# Reading an nhr-217 minibinder through its substitutions

The target is the ligand-binding domain of the nuclear hormone receptor nhr-217 from Caenorhabditis elegans: ILKVSNSSLFKFYLNQVEKAVKLRQKNTLTIKTNAELLKIVATQQELALEACRTCPGMDLLDKEDRKVVQKYFVFSNVWIESTWLYSLAKEHLETENNLNFDINLKKFIEQVKSTLLFSFSQFKLNIFELAAFKAICIWKLIYHETSRAMKIIAQEHYDGVASALRNYYETHTSMDHSEIAIRIGEITLLVVSIFQLYHDMAKLYVQIGIPF

The starting design is a 94-residue minibinder: EYLDDRINEIIEFVKKFGYKETLRRVLKLFEQNMGKPVDIEKVVKEAGELKTVADVVRASVDFMKKQGLGILIGEEDMEIIDNDLDKYVEKMLS

Folding the sequences together gives this model.
């Protein structure tokens, strides 16, 4: 229904991750003020708009559904990709100051560090796996907030990306069938961490006045 | 399908570790991803005798439901789990 091959679908997500990494000026996990967060969100909203214009299946969705998809792309860009980037650093230089660090923002960043960052540090996803994880997170989260049409599109993205990830392992690694099944299962189970963080992020944005 | 990915992982763990140890390993992944402790041995004991892959899947899903994570599975997959899981798993094994 998306009218693209699974390979093209996977490439779409890989391109989005690469853009988010290259265009990022400051890691979300290093910020200390609400103003810094707002700047990151604003930048990532523009990137998410571009992603939505080229995302397979968007022509099948009405305007309201497209806005919902955009919210999840922004969430991924701000928190998922930034946390993955943070996990790649061997050491983090912390300029710990007792500045005007919003307590709610601090608590949320600590939550991200104790859950998603910990998981990324354990699983050590490469950029191809991160691209697949991005898609899985967006479309599993969106499934529960949307129309029947959106649920069909979400499932097609999930299945297409999961299939492409399997093909990636089969063609670019020496992993056997068992290792591939286990790894894909582990990546899909990371959604548990994302489910909790998305809802807590929504509460944070209300608390600190970031439009959502 | 999300359910397919869960079943495929469980199938491969069962081949390597058997039914009970597979449930332990799946619960450990949940513990890690949730970021809070799980009394794994209690859950394993409460699951009772595990004789099939479907038994392990059912126990894992029951745990997810108790943690408020059942929504991640989805309505269509939950219907399979409730009504046809044993046949569905047998089809995947063949």
């Amino acid at each position: 229904i998306l009218k693209v091959s699974n390979s093209s679908l996977f490439k779409f997500y890989l391109n989005q991750v690469e853009k988010a990494v290259k265009l990022r000026q400051k890691n979300t996990l290093t910020i200390k003020t609400n103003a810094e967060l707002l700047k990151i969100v604003a930048t990532q909203q523009e990137l998410a708009l571009e992603a939505c214009r080229t995302c397979p299946g968007m022509d099948l969705l009405d305007k309201e559904d497209r806005k919902v998809v955009q919210k999840y792309f922004v969430f991924s860009n701000v928190w998922i990709e930034s946390t993955w980037l943070y996990s790649l650093a061997k050491e983090h230089l912390e300029t710990e100051n007792n500045l005007n660090f919003d307590i709610n923002l601090k608590k949320f960043i600590e939550q991200v560090k104790s859950t998603l960052l910990f998981s990324f540090s354990q699983f050590k996803l490469n950029i191809f796996e991160l691209a697949a994880f991005k898609a899985i997170c967006i479309w599993k989260l969106i499934y529960h907030e949307t129309s029947r049409a959106m649920k069909i599109i979400a499932q097609e993205h999930y299945d297409g990306v999961a299939s492409a990830l399997r093909n990636y392992y089969e063609t670019h690694t020496s992993m056997d069938h068992s290792e591939i099944a286990i790894r894909i299962g582990e990546i899909t189970l990371l959604v548990v961490s994302i489910f909790q963080l998305y809802h807590d992020m929504a509460k944070l944005y209300v608390q600190i006045g970031i439009p959502f | 399908e999300y359910l397919d990915d869960r079943i495929n992982e469980i199938i491969e763990f069962v081949k390597k570790f058997g039914y009970k140890e597979t449930l332990r390993r799946v619960l450990k992944l949940f513990e890690q991803n949730m970021g809070k402790p799980v009394d794994i041995e209690k859950v394993v004991k409460e699951a009772g005798e595990l004789k099939t892959v479907a038994d392990v899947v059912r126990a894992s899903v029951d745990f997810m439901k108790k943690q408020g994570l059942g929504i991640l599975i989805g309505e269509e997959d939950m219907e399979i789990i409730d009504n046809d899981l044993d046949k569905y798993v047998e089809k995947m094994l063949s």

The site is almost entirely helical. The binder's first helix lies along target residues S178 to L189 and also reaches K140, Y158 and D159. Its second helix meets the target's F118, S119 and the largely hydrophobic stretch from L189 to S193, while a later loop sits against K140, H144, V192 and F195. Throughout, residues numbered above 100 belong to the target, and the rest to the binder.

All structures and effects on binding here are a prediction model's presumably reasonable guesses, and none has been measured. Each variant is built on and compared with the baseline, the best design so far.

## 1. What do D5M and I71R do together?

Predicted affinity is far lower, and the starting design remains the baseline. D5, in helix 1, hydrogen-bonds to the target's Y158 and rests against T188, while I71 in the loop touches H144 and F195. The variant cannot be placed reliably on the target. Methionine cannot replace aspartate's hydrogen bond, but either substitution could be responsible.

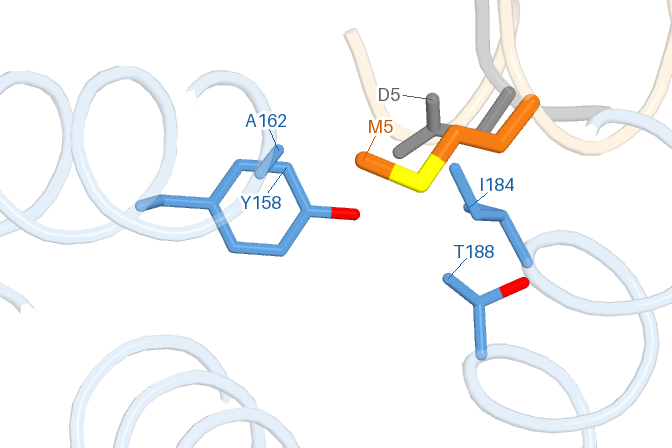
D5M near target residues Y158, A162, I184 and T188, with the old side chain gray, the new one orange and the target's residues blue. The close-ups each come from a single predicted structure, whose polar contacts are dashed; some don't hold up in repeat predictions, and the text doesn't count them.

## 2. How does M34N fare in helix 2?

Predicted affinity is about the same, so the baseline stays. M34 only grazes the target's T115, V192 and Q196, whereas asparagine settles against S193. The binder's loop gains backbone hydrogen bonds, but F30 and N33 lose contacts with L189, so the changes may cancel.

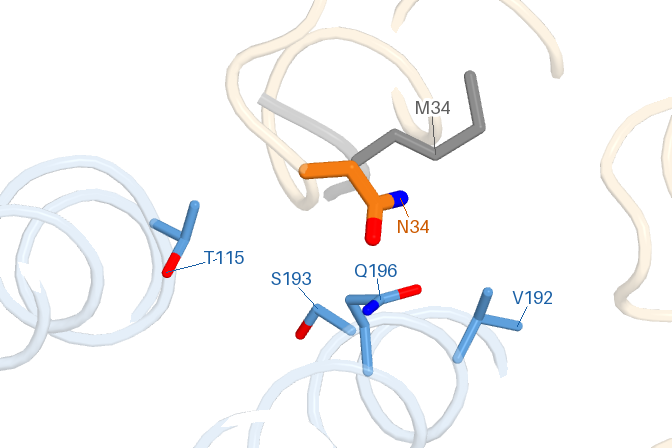
M34N beside the target's T115, V192, S193 and Q196.

## 3. What happens with R6F in helix 1?

The variant comes out far behind in the prediction and is dropped. R6 hydrogen-bonds to the target's T188 and the backbone of G185 while lying against L189. With phenylalanine, no dependable binding arrangement emerges, plausibly because the ring cannot supply those bonds.

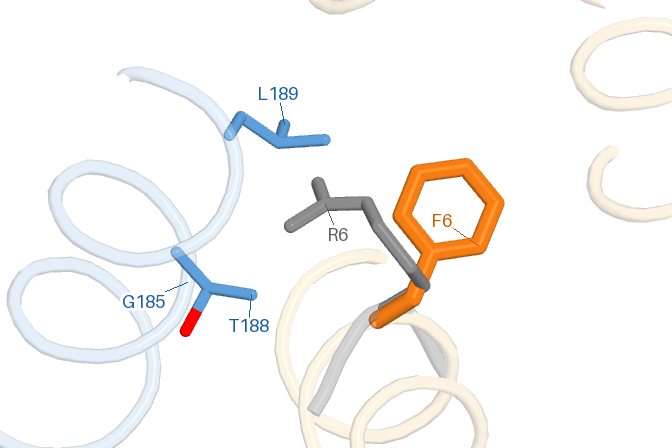
R6F with target residues G185, T188 and L189.

## 4. What is the effect of N33L in helix 2?

The substitution is computed to be roughly neutral and is not kept. N33 hydrogen-bonds to the target's S119 and the backbone of L189. Leucine gives up these bonds but nestles against L189, L190 and V192, and its backbone still bonds to S193. Hydrophobic contact may repay the polar loss.

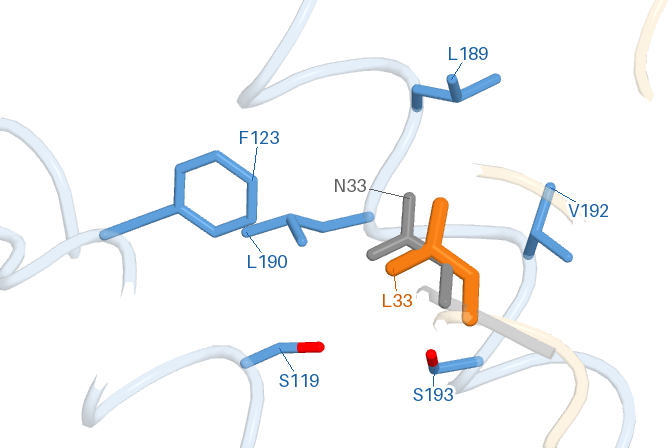
N33L among the target's S119, L189, L190, V192 and S193.

## 5. How does the pair E1S and D77E compare?

This variant is predicted to bind much more tightly and becomes the baseline. E1, at the binder's N-terminus, puts a negative charge near the target's D159. Serine removes that charge and preserves the backbone hydrogen bond to D159.

In helix 5, D77 has no lasting target contact, and the longer glutamate just reaches K140. Relief of repulsion is an appealing explanation, although neither substitution is tested alone.

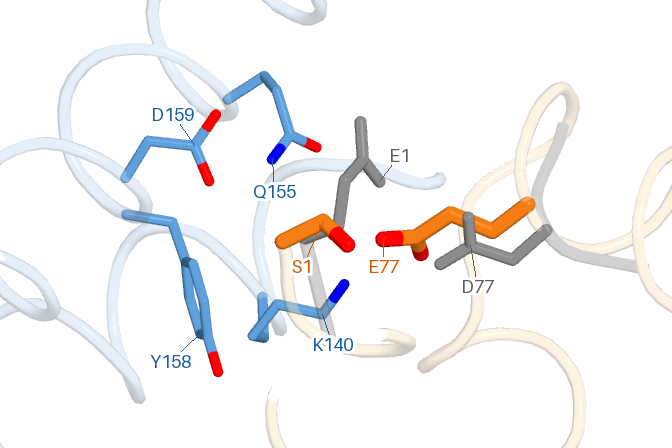
E1S and D77E with target residues K140, Q155, Y158 and D159.

## 6. What does N33I do?

The prediction hardly moves, and N33 stays. Isoleucine exchanges asparagine's hydrogen bonds for packing against the target's F123, L189, L190, V192 and S193. As with leucine, this mostly nonpolar patch seems to accept either kind of contact.

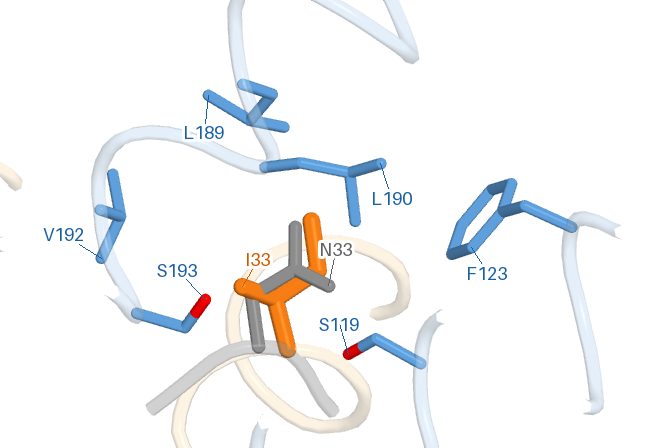
N33I amid the target's F123, L189, L190, V192 and S193.

## 7. How does R6F fare on the current baseline?

Predicted affinity decreases, so arginine is retained. This time the complex can be interpreted: phenylalanine keeps the contact with the target's L189 but loses the hydrogen bond to the G185 backbone. That suggests position 6 needs a hydrogen-bond donor as well as bulk.

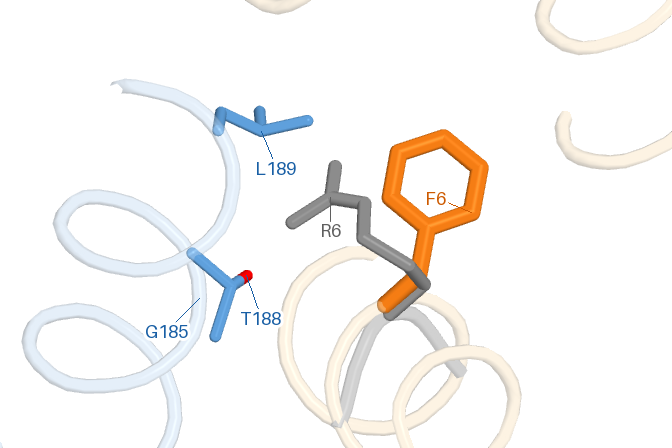
R6F next to the target's G185, T188 and L189.

## 8. What comes of E75M in helix 5?

It is computed to be unfavorable and is set aside. E75 lightly brushes the target's Y143 and K151, and methionine is similarly loose beside Y143 and H144. Losing a negative charge near K151 may matter, though such faint contacts offer little firm explanation.

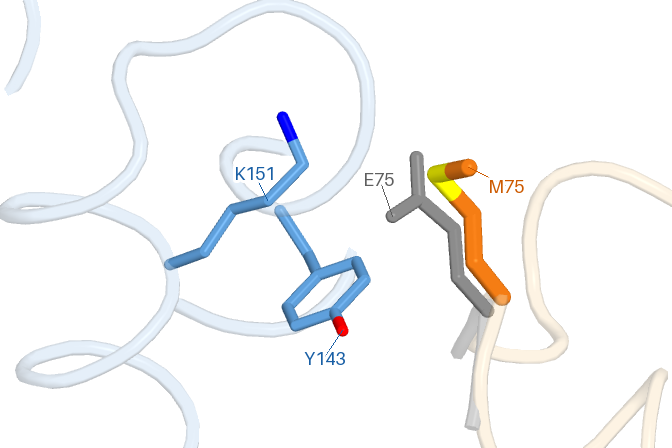
E75M near target residues Y143 and K151.

## 9. What does I71R do on its own?

The variant comes out slightly ahead in the prediction and is the new baseline. Arginine's long side chain maintains the loop's packing against the target's H144 and F195, and its backbone adds a hydrogen bond to H144. This points to D5M as the likelier problem in variant 1, although the baselines differ.

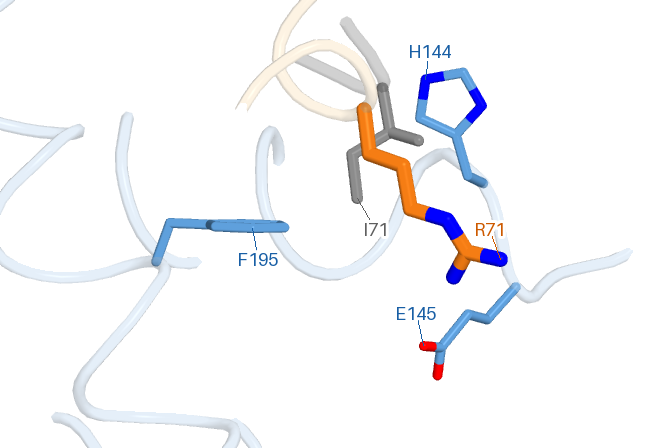
I71R alongside the target's H144, E145 and F195.

## 10. How does helix 1 respond to N8I?

The design is predicted to bind more weakly, and N8 remains. Isoleucine makes fuller contact with the target's A181, which asparagine scarcely reaches. Nearby, however, D5 loses a salt bridge to R166, R6 its hydrogen bond to T188, and E9 its bond to the E186 backbone. The added packing may come at the expense of this polar network.

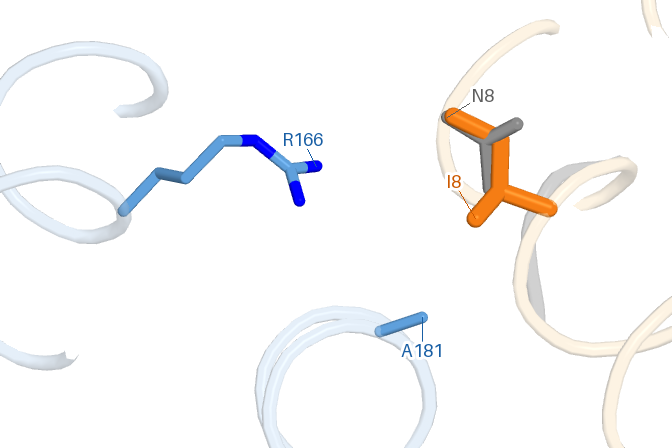
N8I with target residues R166 and A181.

## 11. What happens when N33D introduces a charge?

Predicted affinity is essentially unchanged, and the baseline holds. Aspartate loses the hydrogen bonds to the target's S119 and L189, but retains the packing against L190 and V192 and the backbone bond to S193. Asparagine's side-chain bonds again look dispensable.

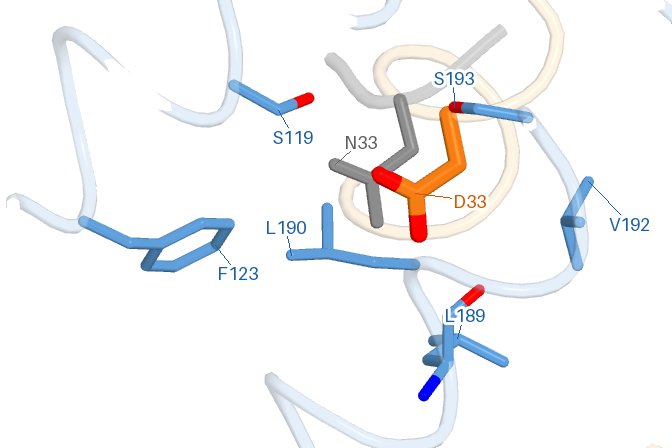
N33D beside the target's S119, L189, L190, V192 and S193.

## 12. What is the effect of G74T in the loop?

Predicted affinity increases, and G74T joins the baseline. Glycine, with no side chain, only skims the target's K140 and Y143, while threonine rests against the Y143 ring. Its binder neighbor E75 also gains a hydrogen bond to Y143 and a salt bridge to K151. Being less flexible than glycine, threonine may help hold that glutamate in place.

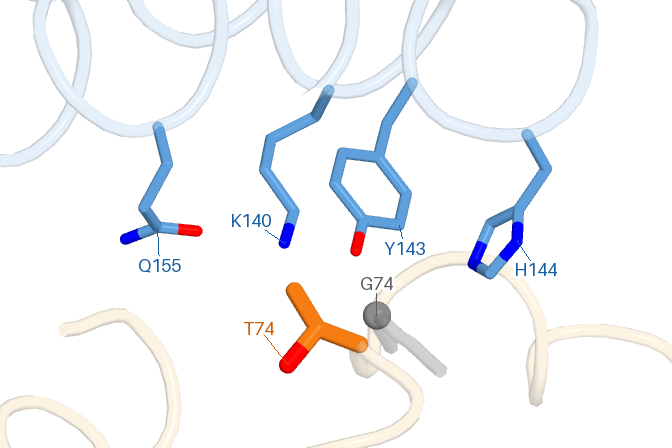
G74T among target residues K140, Y143, H144 and Q155.

## 13. How do V26H and L29I fare in helix 2?

Together they come out behind in the prediction, and neither is kept. Histidine presses closer to the target's L189 than valine does, while isoleucine keeps L29's contact with L189 but loses F123. A polar ring beside a hydrophobic residue could be costly, as could the lost aromatic contact; this variant cannot separate them.

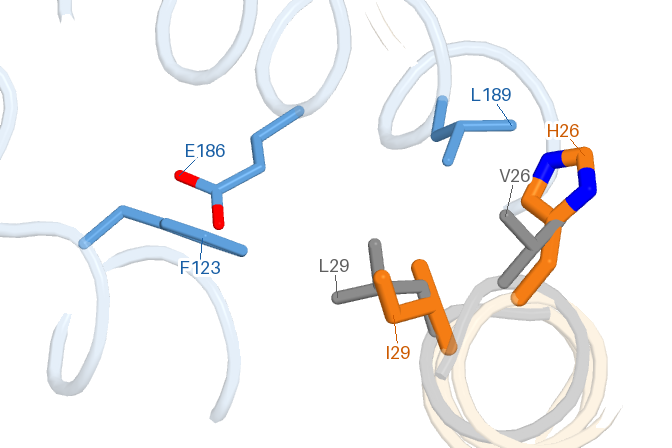
V26H and L29I near the target's F123, E186 and L189.

## 14. What does R71Y do to the design?

Predicted affinity is lower, so R71 stays. Tyrosine preserves the backbone bond to the target's H144 and the contact with F195, but no longer packs against H144. The salt bridge from the binder's E75 to K151 also disappears. A rigid ring may fit here less well than arginine's flexible chain.

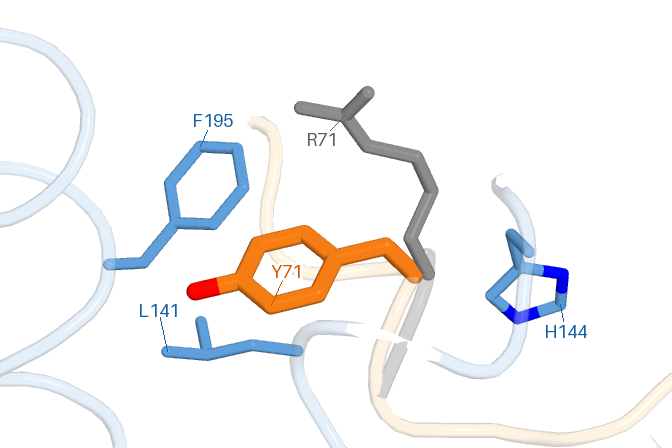
R71Y with target residues L141, H144 and F195.

## 15. What comes of combining Y2M and L69E?

The combination is computed to be unfavorable and is dropped. In helix 1, methionine touches the same target residues as tyrosine: K140, Y158 and T188. In the loop, glutamate keeps L69's contact with F195 but loses V192. A charge on this hydrophobic surface is a plausible liability, though removing the aromatic ring at position 2 may also contribute.

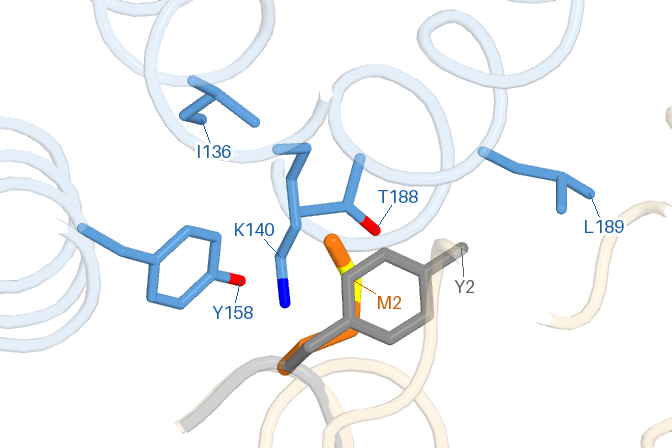
Y2M beside the target's K140, Y158 and T188.

## 16. How do E12H and Q32L compare with the baseline?

They come out slightly behind in the prediction and are not carried forward. In helix 1, histidine retains E12's contacts with the target's S178 and I182 and adds A181. In helix 2, leucine extends Q32's reach from F118 to S119 and Q122. Elsewhere, N33 loses contact with L190 and R71 its backbone bond to H144, which may outweigh the extra packing.

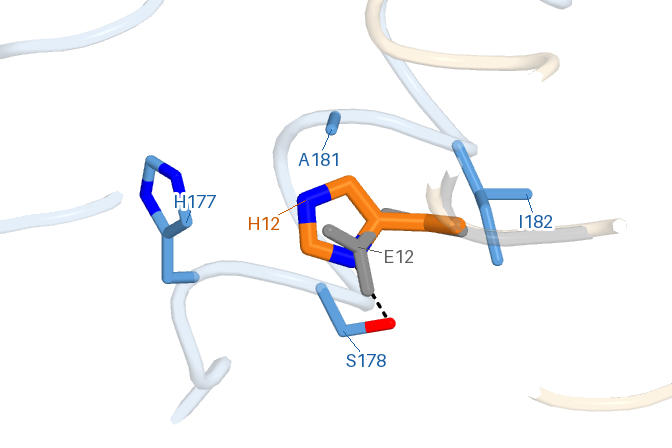
E12H near target residues H177, S178, A181 and I182.

## 17. What happens with F30L in helix 2?

The variant is about level with the baseline in the prediction, so F30 remains. The smaller leucine still touches the target's L189 but no longer packs against V192. An aromatic ring appears optional here, at least when its replacement is hydrophobic.

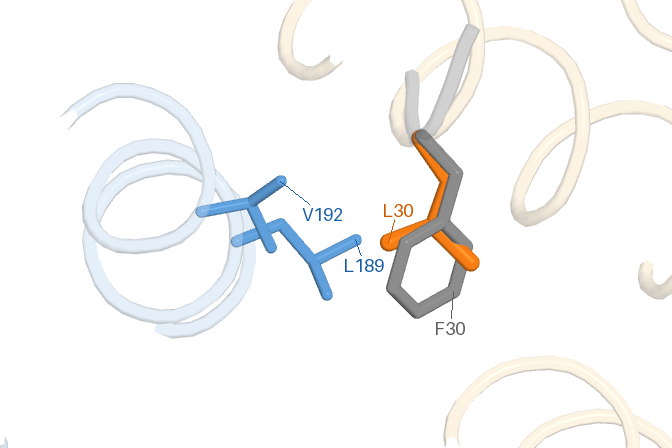
F30L with the target's L189 and V192.

## 18. What do E9L and N33L do together?

Predicted affinity shows little change, and neither is adopted. In helix 1, E9 hydrogen-bonds to the backbone of the target's E186 but also sits near its negative charge. Leucine removes both bond and repulsion, lying against I182, G185 and L189 in what may be an even trade. N33L again swaps side-chain hydrogen bonds for nonpolar contact.

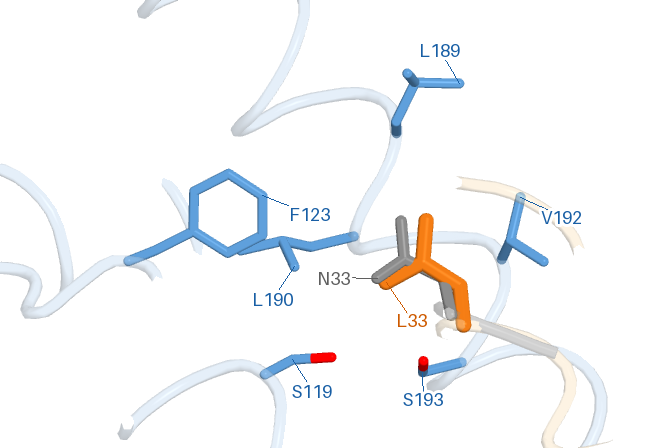
N33L among target residues S119, L189, L190, V192 and S193.

## 19. How does the pair F13L and I73F fare?

Predicted affinity is slightly higher, and both are kept. Position 13 in helix 1 still touches the target's I182, and position 73 in the loop keeps its backbone bond to H144. The binder's K16 gains contact with I182, while E9 loses its bond to E186. These shifts do not clearly explain the gain or assign it to either substitution.

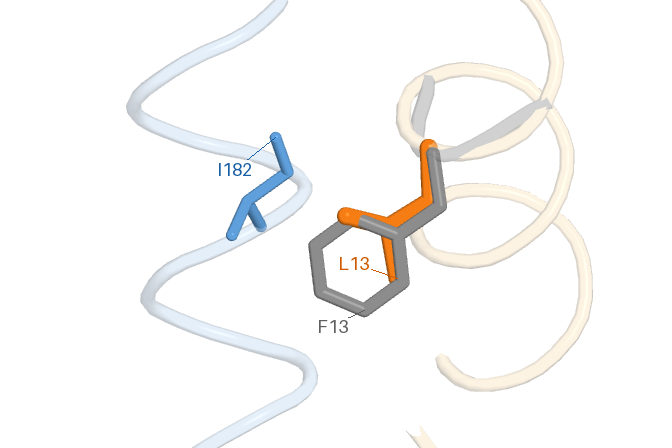
F13L next to the target's I182.

## What does this target want from a binder?

The best design overall carries E1S, F13L, I71R, I73F, G74T and D77E. It is predicted to bind far more tightly than the start, with a confidently modelled interface.

Its sequence is: SYLDDRINEIIELVKKFGYKETLRRVLKLFEQNMGKPVDIEKVVKEAGELKTVADVVRASVDFMKKQGLGRLFTEEEMEIIDNDLDKYVEKMLS

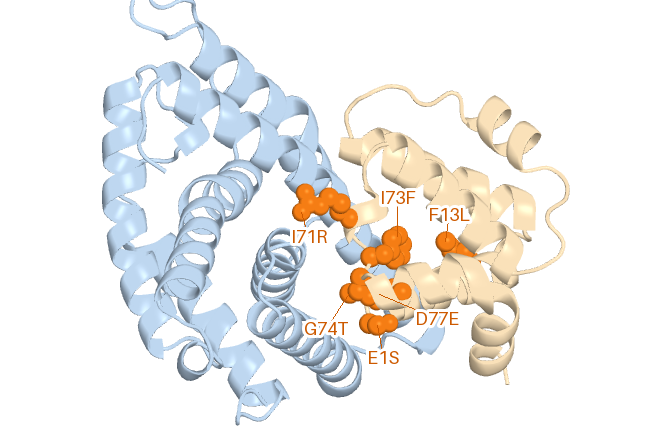
The final complex, with the target pale blue, the binder pale orange and side chains that differ from the start as orange spheres.

In helix 1, the predictions favor a polar network supported by packing. The binder's R6 donates hydrogen bonds to G185 and T188, D5 pairs with Y158 and R166, and Y2 lies against K140, Y158 and T188. An uncharged side chain at position 1, near the target's D159, gives the largest predicted gain in combination with glutamate at 77.

Helix 2 covers the hydrophobic patch around the target's L189 and V192 with L29, F30 and N33. There is some freedom here: position 30 accepts leucine, and position 33 accepts leucine, isoleucine or aspartate with little predicted change.

In and just beyond the loop, the predictions favor backbone hydrogen bonds to the target's K140 and H144, arginine at 71, threonine at 74 against Y143, and glutamate at 75 facing K151.

They disfavor the hydrophobic replacements tried at binder positions 6, 8 and 75, and tyrosine at 71. Paired substitutions also caution, less firmly, against removing D5 or putting polar groups at 26 and 69, beside hydrophobic target residues. Extra packing seems most useful when it leaves the surrounding hydrogen bonds and salt bridges intact.